# Mutating a nanobody against an Aureimonas DUF427 protein

The target is a DUF427 domain-containing protein from Aureimonas, possibly just one domain of it. The site combines strands and neighbouring loops, with both hydrophobic and charged side chains.

Target sequence: MTMSQSEQSVRVERAVGSVVVKHHDAVIAASKAALVVHGEREAPIYYLPRQDVYFEQMTAAELPGRGAPDDRSWFSVTASGGGLDHAAWVLRRPEGELAAVEGYVGFDPDKLSVMAD

Starting nanobody: QVQLVESGGGLVQAGGSLRLSCAASGFISEIFLMAWYRQAPGKEREWVAAITGRNGITRYADSVKGRFTISRDNAKNTVYLQMNSLKPEDTAVYYCNVLAVTGSGRTGNYWGQGTQVTVSA

Computed backbone of the complex, before any changes:
């Protein structure tokens, strides 16, 4: 059983090895320079540099998803398999510990396959 | 240029075993991920198993957990799929997939030609 979010602080660390983000057989992103954020959600959230993201596999969402935070620009995955609305994001003005991921793309581990080596 | 060659497919009775191999050749600086996919007739290709290039972290589709084991030989850039307790529903063409950095420094997503596995009742 996980303690409430009020007892954890957000931490940002370098991922030790490569991180690969896929949807089915489509590569969405792959990097040796990923950051991992703990405390933002129950699961660790990986952020990859923009240059390591295959944006041709995604399309920008014009509006935030329902119930989703309004502090970020959202992307939907358009690769085969469909239906992955609002699966990735860029934080617009991250503050505090999250300032480290400014300009990185975050990926939803519940919607995409994220494998950290 | 990376090339992948699968081998080890064939015909086997239900309950039997096969070991697939996929050898990657060409100028490879680093492998990020090696994986197996399969495609049965009339169905979409589906992921089966994956192994990461550095630490060998493995993941499996639910339908094969406990029966299939993915492994690799780092020295040979070769990935294996040990398939035990085979069922007729495992019948498919099995494809090797490698995500790697080549000599040009770009990340590439490479596929093999496939090897047929047929499991008879």
């Amino acid at each position: 059983m996980t303690m409430s979010q009020s007892e954890q602080s957000v931490r940002v660390e370098r991922a030790v090895g490569s991180v690969v983000v896929k949807h089915h057989d489509a590569v969405i992103a792959a990097s040796k320079a990923a950051l991992v954020v703990h405390g933002e959600r129950e699961a660790p959230i990986y952020y990859l540099p923009r240059q390591d993201v295959y944006f041709e596999q995604m399309t920008a969402a014009e509006l935030p998803g329902r119930g989703a935070p309004d502090d970020r620009s959202w992307f939907s995955v358009t690769a085969s398999g469909g239906g992955l609305d609002h699966a990735a994001w860029v934080l617009r003005r991250p503050e505090g510990e999250l300032a480290a991921v400014e300009g990185y793309v975050g990926f939803d581990p519940d919607k995409l396959s994220v494998m950290a080596d | 240029q990376v090339q992948l060659v699968e081998s080890g497919g064939g015909l086997v009775q239900a309950g039997g075993s096969l070991r697939l191999s996929c050898a990657a050749s060409g100028f490879i600086s680093e492998i990020f991920l090696m994986a197996w996919y399969r495609q049965a007739p009339g169905k979409e290709r589906e992921w089966v198993a994956a192994i990461t290039g550095r630490n060998g972290i493995t993941r499996y589709a639910d339908s094969v957990k406990g029966r299939f084991t993915i492994s690799r030989d780092n020295a040979k850039n070769t990935v294996y799929l040990q398939m035990n307790s085979l069922k007729p529903e495992d019948t498919a063409v099995y494809y090797c997939n490698v995500l790697a950095v080549t000599g040009s420094g770009r990340t590439g997503n490479y596929w093999g030609q496939g090897t047929q596995v047929t499991v008879s009742a």

Structures and outcomes here all come from computation, with no affinity measured. Numbering runs sequentially along each chain, not by an antibody scheme. Each round mutates the parent sequence, the best nanobody so far. Residues are the nanobody's unless marked as the target's.

## p.Ser104Asp

Does p.Ser104Asp make the nanobody a weaker binder?

Yes, a far weaker one, by prediction. Ser104 in CDR3 has no lasting target contact, yet with aspartate the nanobody cannot be placed reliably. The contacts do not explain why.

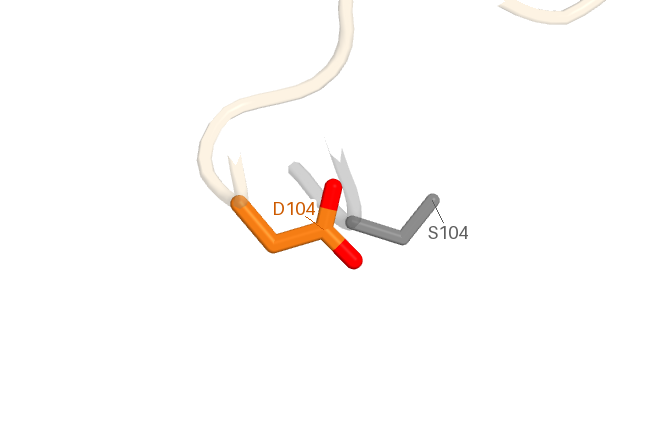
In p.Ser104Asp, the old side chain is gray and the new one orange, with no target residue (blue in the close-ups) near enough to draw. Only one of the repeated predictions is pictured each time, with dashes for its possible hydrogen bonds; the text counts only contacts that most of the models share.

## p.Phe32Leu

Would p.Phe32Leu outcompete the parent sequence?

No, it is predicted to lose. The CDR1 ring rests against target Ser18, Val20, Ala30 and Lys32. Leucine gives no dependable complex, perhaps because it covers less of that patch.

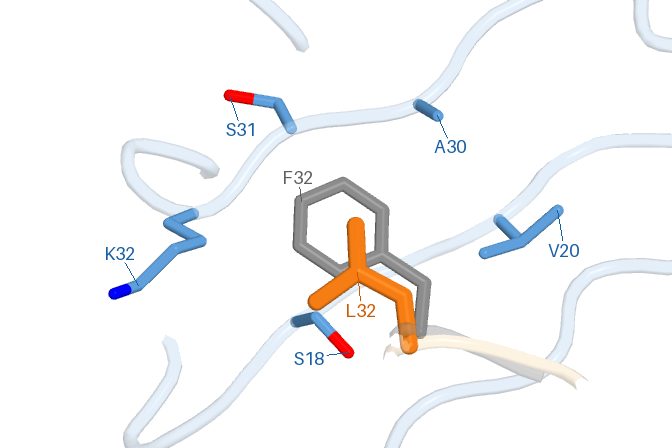
p.Phe32Leu is shown with target Ser18, Val20, Ala30, Ser31 and Lys32.

## p.Phe32Ile, p.Asn55Gly and p.Gly105Asp

Would this variant bind less well than the parent sequence?

Yes, far less well in the model, and its position is uncertain. It gives up the Phe32 ring and the CDR2 Asn55 side chain, at a position hydrogen-bonded to target Asp117. It also adds charge at a non-contacting CDR3 position. No single mutation can be blamed.

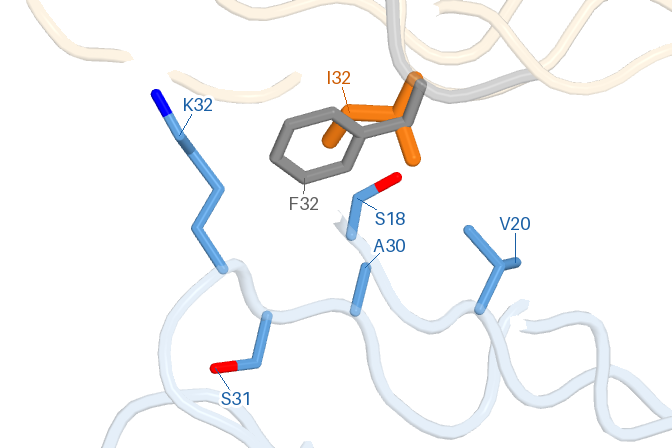
p.Phe32Ile is overlaid on the earlier pose near target Ser18, Val20, Ala30 and Lys32.

## p.Arg59His

Is the nanobody a weaker binder with p.Arg59His?

Not weaker; predicted stronger, in fact, and it becomes the parent sequence. In CDR2, histidine keeps arginine's contact with target Met115 but loses its hydrogen bond to the target Val114 backbone. Asn55 also loses its bond to the target Asp117 backbone, while framework Trp47 now meets target Met115. Better enclosure of that methionine may outweigh the losses.

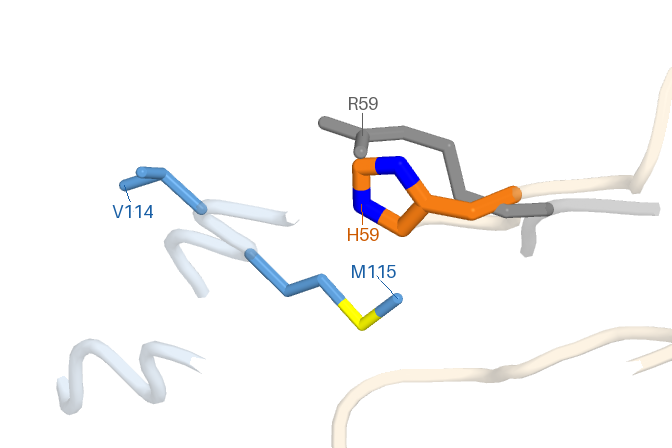
p.Arg59His appears beside target Val114 and Met115.

## p.Leu33Ile, p.Asn55Gly and p.Gly103Pro

Would these mutations let the nanobody outcompete the parent sequence?

No, it is expected to lose heavily, and no trustworthy arrangement emerges. Leu33 in CDR1 spans target Val20 and Met115, and Asn55 lies against target Asp117. Altered branching, the missing side chain or proline's stiffening of CDR3 at non-contacting position 103 could each matter.

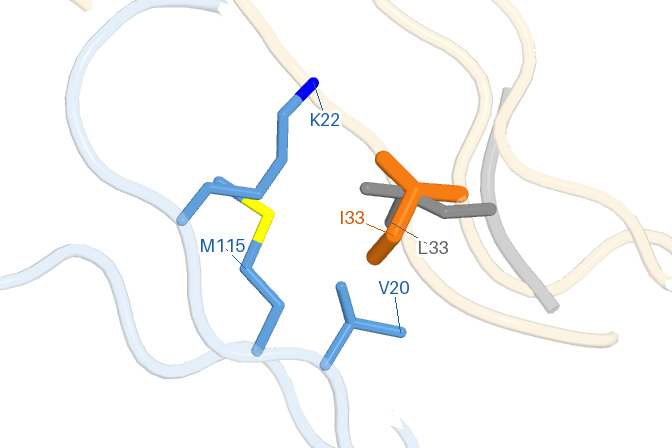
p.Leu33Ile is drawn with target Val20, Lys22 and Met115.

## p.Thr52Lys

Would p.Thr52Lys bind less well than the parent sequence?

Yes, predicted binding is much poorer, with no settled placement. Thr52 in CDR2 nestles against target Asp117 and hydrogen-bonds to it. Lysine offers a complementary charge but is probably too long for the space.

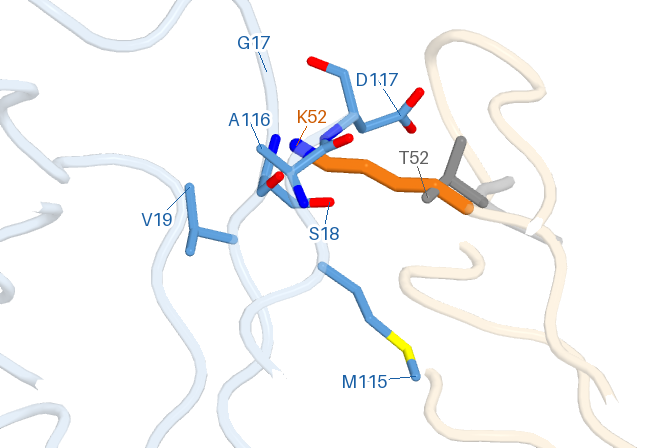
p.Thr52Lys is overlaid on the earlier pose near target Ser18, Met115, Ala116 and Asp117.

## p.Phe32Leu, p.His59Arg and p.Asn109Asp

Do these mutations make a weaker binder?

No, the prediction is a stronger one, and this becomes the parent sequence. Leu32 only grazes the patch phenylalanine covered. Arg59 regains its bond to the target Val114 backbone, and Trp47 leaves target Met115. In CDR3, Asp109 rests against target Val27, which Asn109 only brushes in the outgoing parent.

This variant differs from the earlier p.Phe32Leu variant only by Asp109, so aspartate helps when Leu32 is present. The contacts do not show why, since Asn109 also meets target Val27 in the starting design.

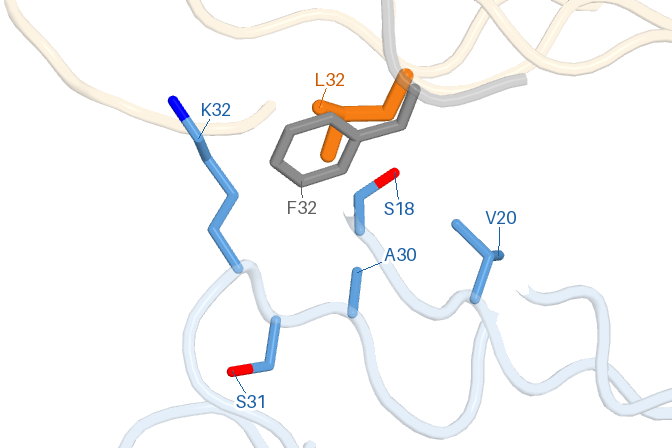
p.Phe32Leu is shown among target Ser18, Val20, Ala30, Ser31 and Lys32.

## p.Glu30Asp, p.Asn55Asp and p.Ile57Val

Would this variant outcompete the parent sequence?

No, the model puts it far behind. In CDR1, Asp30 keeps the salt bridge to target Lys32 but loses glutamate's packing. In CDR2, the shorter Val57 loses contact with target Asp117, and Asp55 trades hydrogen bonds for a negative charge beside that same aspartate. Repulsion plausibly contributes, and a new bond from Arg54 to the target Asp117 backbone does not compensate.

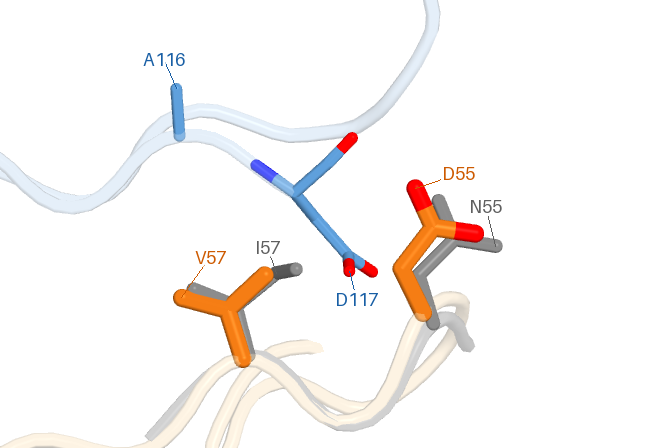
p.Asn55Asp and p.Ile57Val are drawn with target Ala116 and Asp117.

## p.Gly56Tyr, p.Thr58Ser and p.Leu99Ile

Would this combination bind less well than the parent sequence?

No, about as well by prediction, and the parent stays. In CDR2, position 56 still only skims target Asp117, and position 58 makes no lasting contact. In CDR3, Ile99 keeps leucine's contact with target Val20 but not target Val27. Leu32 gains contact with target Ser18, and the Thr107 backbone bonds to target Tyr54, while Asn55 loses its packing against target Asp117. Gains and losses may cancel.

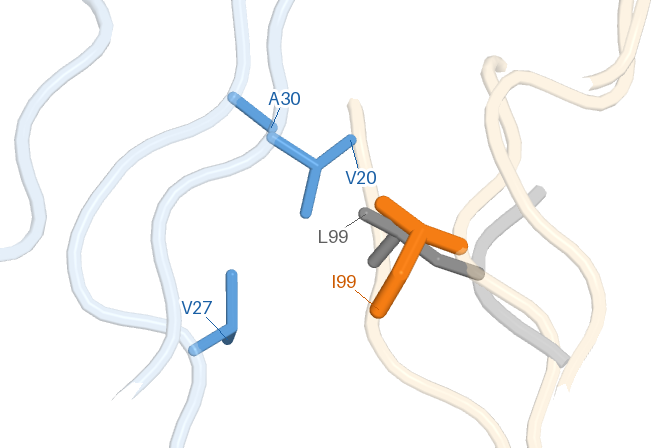
p.Leu99Ile appears with target Val20, Val27 and Ala30.

## p.Glu30Tyr, p.Ile57Thr and p.Leu99Asp

Is the nanobody a weaker binder with these mutations?

Yes, much weaker as modelled, with no credible docking. Tyr30 cannot form the salt bridge to target Lys32, Thr57 offers less bulk beside target Asp117, and Asp99 puts charge where leucine meets two target valines. Any of these could be costly.

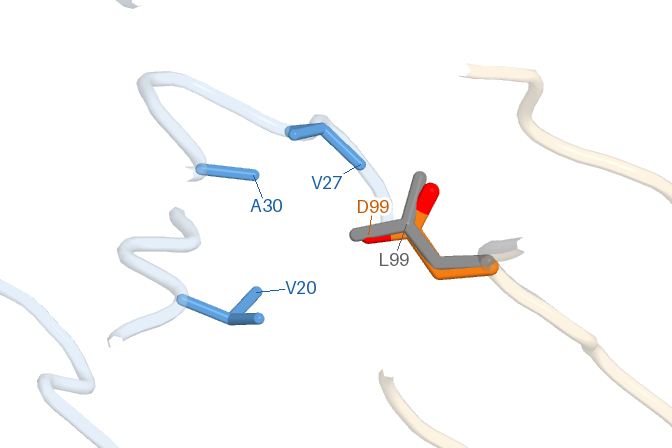
p.Leu99Asp is overlaid on the earlier pose near target Val20, Val27 and Ala30.

## p.Leu32Ile, p.Gly103Arg and p.Asp109Asn

Would this variant outcompete the parent sequence?

No, it is predicted to lose by a wide margin and cannot be positioned reliably. Leu32 touches the target lightly and Gly103 has no stable contact. Removing Asp109 from beside target Val27 is a suspect, given its earlier benefit, but is not isolated here.

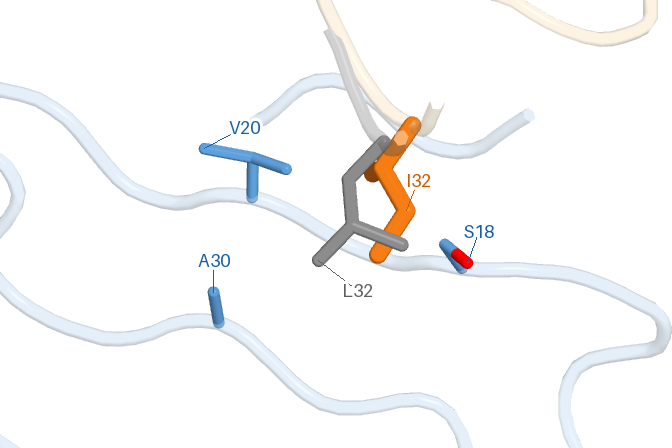
p.Leu32Ile is shown with target Ser18, Val20 and Ala30.

## p.Thr52Phe

Would p.Thr52Phe bind less well than the parent sequence?

Yes, far less well in the prediction, which yields no convincing complex. Phenylalanine cannot make threonine's hydrogen bond to target Asp117 and, like lysine, probably crowds the site.

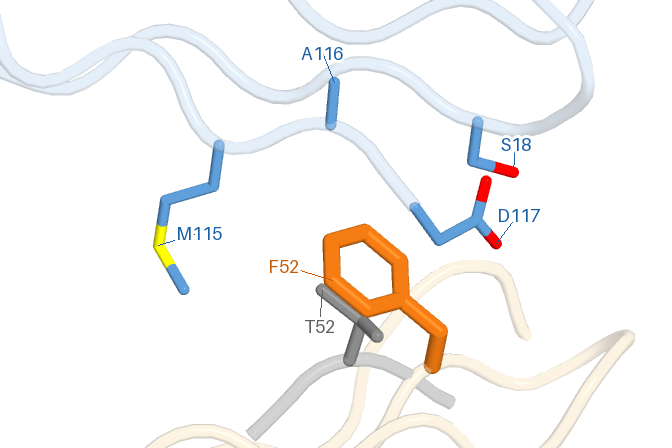
p.Thr52Phe is drawn with target Ser18, Met115, Ala116 and Asp117.

## p.Leu33Arg

Does p.Leu33Arg make a weaker binder?

Yes, a far weaker one is predicted, in a different pose. Where leucine joins target Val20 and Met115, arginine instead forms a salt bridge with target Asp110, close to the like charge of target Arg41. The original hydrophobic patch seems unsuited to a long, charged side chain.

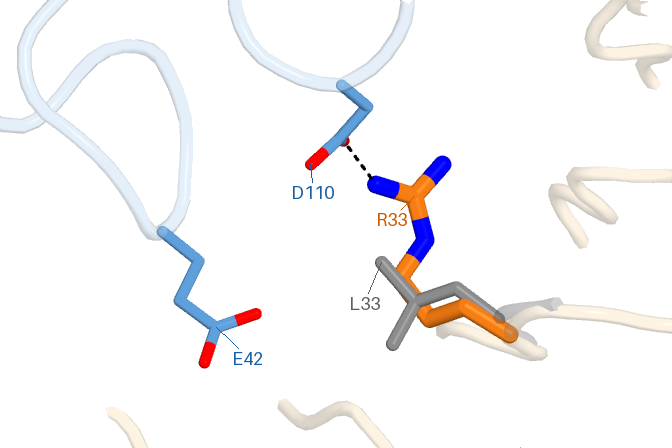
p.Leu33Arg is shown near target Glu42 and Asp110, with the old binder overlaid on the new pose.

## p.Leu33Tyr, p.Gly56Ile and p.Leu99Glu

Would these mutations let the nanobody outcompete the parent sequence?

No, it is expected to trail far behind, its placement unresolved. Both leucines touching target Val20 are replaced, one by a bulky ring and one by an acid, which may spoil the hydrophobic fit. Ile56 could also strain CDR2, although tyrosine was tolerated there.

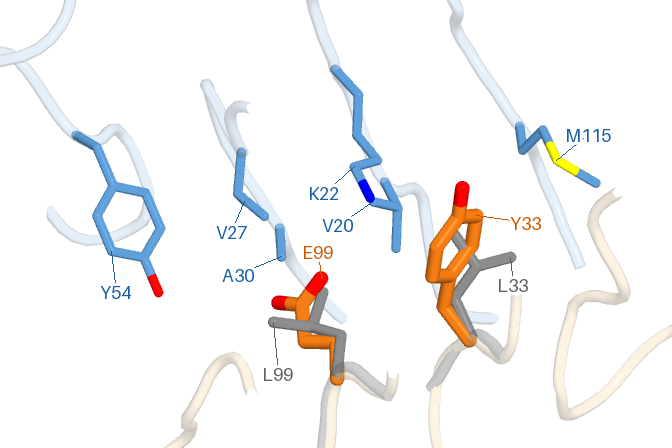
p.Leu33Tyr and p.Leu99Glu are overlaid on the earlier pose near target Val20, Val27 and Met115.

## p.Thr52Tyr

Would p.Thr52Tyr bind less well than the parent sequence?

Yes, computed binding is much worse, and no clear pose forms. Tyrosine has a hydroxyl, but holds it much farther out than the one threonine offers target Asp117. Excess size would explain lysine, phenylalanine and tyrosine alike.

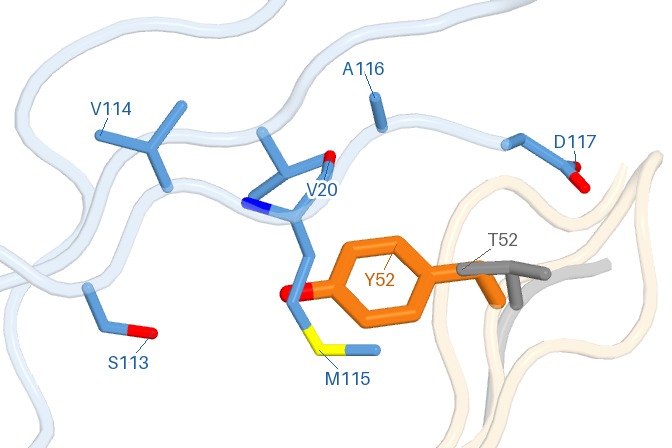
p.Thr52Tyr is overlaid on the earlier pose near target Val20, Met115, Ala116 and Asp117.

## p.Ala50Gly, p.Leu99Trp and p.Thr107Asp

Is the nanobody a weaker binder with this combination?

Yes, far weaker by prediction, with no dependable structure for the complex. Gly50 in CDR2 removes the methyl group touching target Met115, Trp99 may overfill the space by target Val20 and Val27, and Asp107 adds charge where CDR3 grazes target Tyr54. Their effects cannot be separated.

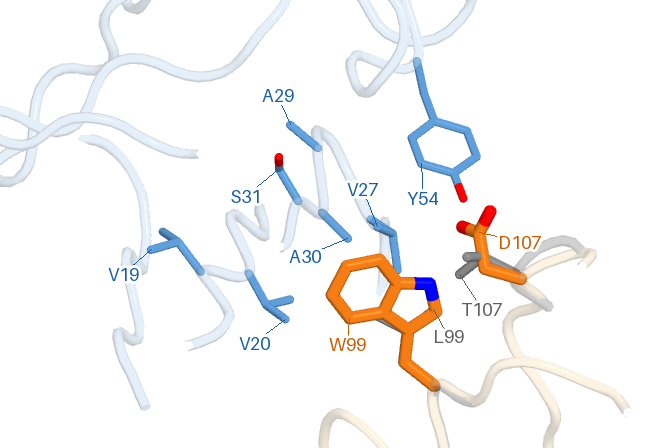
p.Leu99Trp and p.Thr107Asp are overlaid on the earlier pose near target Val20, Val27 and Tyr54.

## What the target wants

The best design carries p.Phe32Leu and p.Asn109Asp, with position 59 back to arginine. It is predicted to bind far better than the start, with moderate confidence in its interface.

Final nanobody: QVQLVESGGGLVQAGGSLRLSCAASGFISEILLMAWYRQAPGKEREWVAAITGRNGITRYADSVKGRFTISRDNAKNTVYLQMNSLKPEDTAVYYCNVLAVTGSGRTGDYWGQGTQVTVSA

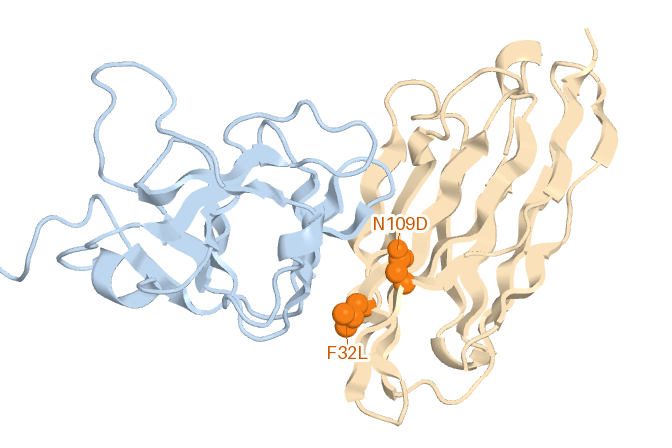
The final complex shows the target in pale blue, the nanobody in pale orange and side chains differing from the start as orange spheres.

The predictions favor medium-sized aliphatic side chains at positions 33 and 99 over target Val20, Val27 and Met115, with Ala50 also meeting the methionine. Arginine or histidine suits position 59, and Leu32 is favored in company with Asp109.

Around target Asp117, they favor small, hydrogen-bonding Thr52 and neutral Asn55, supported by Ile57 and the backbone of Gly53 and Arg54. Glu30 pairs with target Lys32. Other polar contacts go untested: Tyr37 and Asn97 bond to target Lys22, and Arg45 pairs with target Asp25.

The predictions disfavor large side chains at 52, arginine at 33 and aspartate at 104. On the weaker evidence of combined mutations, they also discourage an acid at 55 and charge or extra bulk at 99.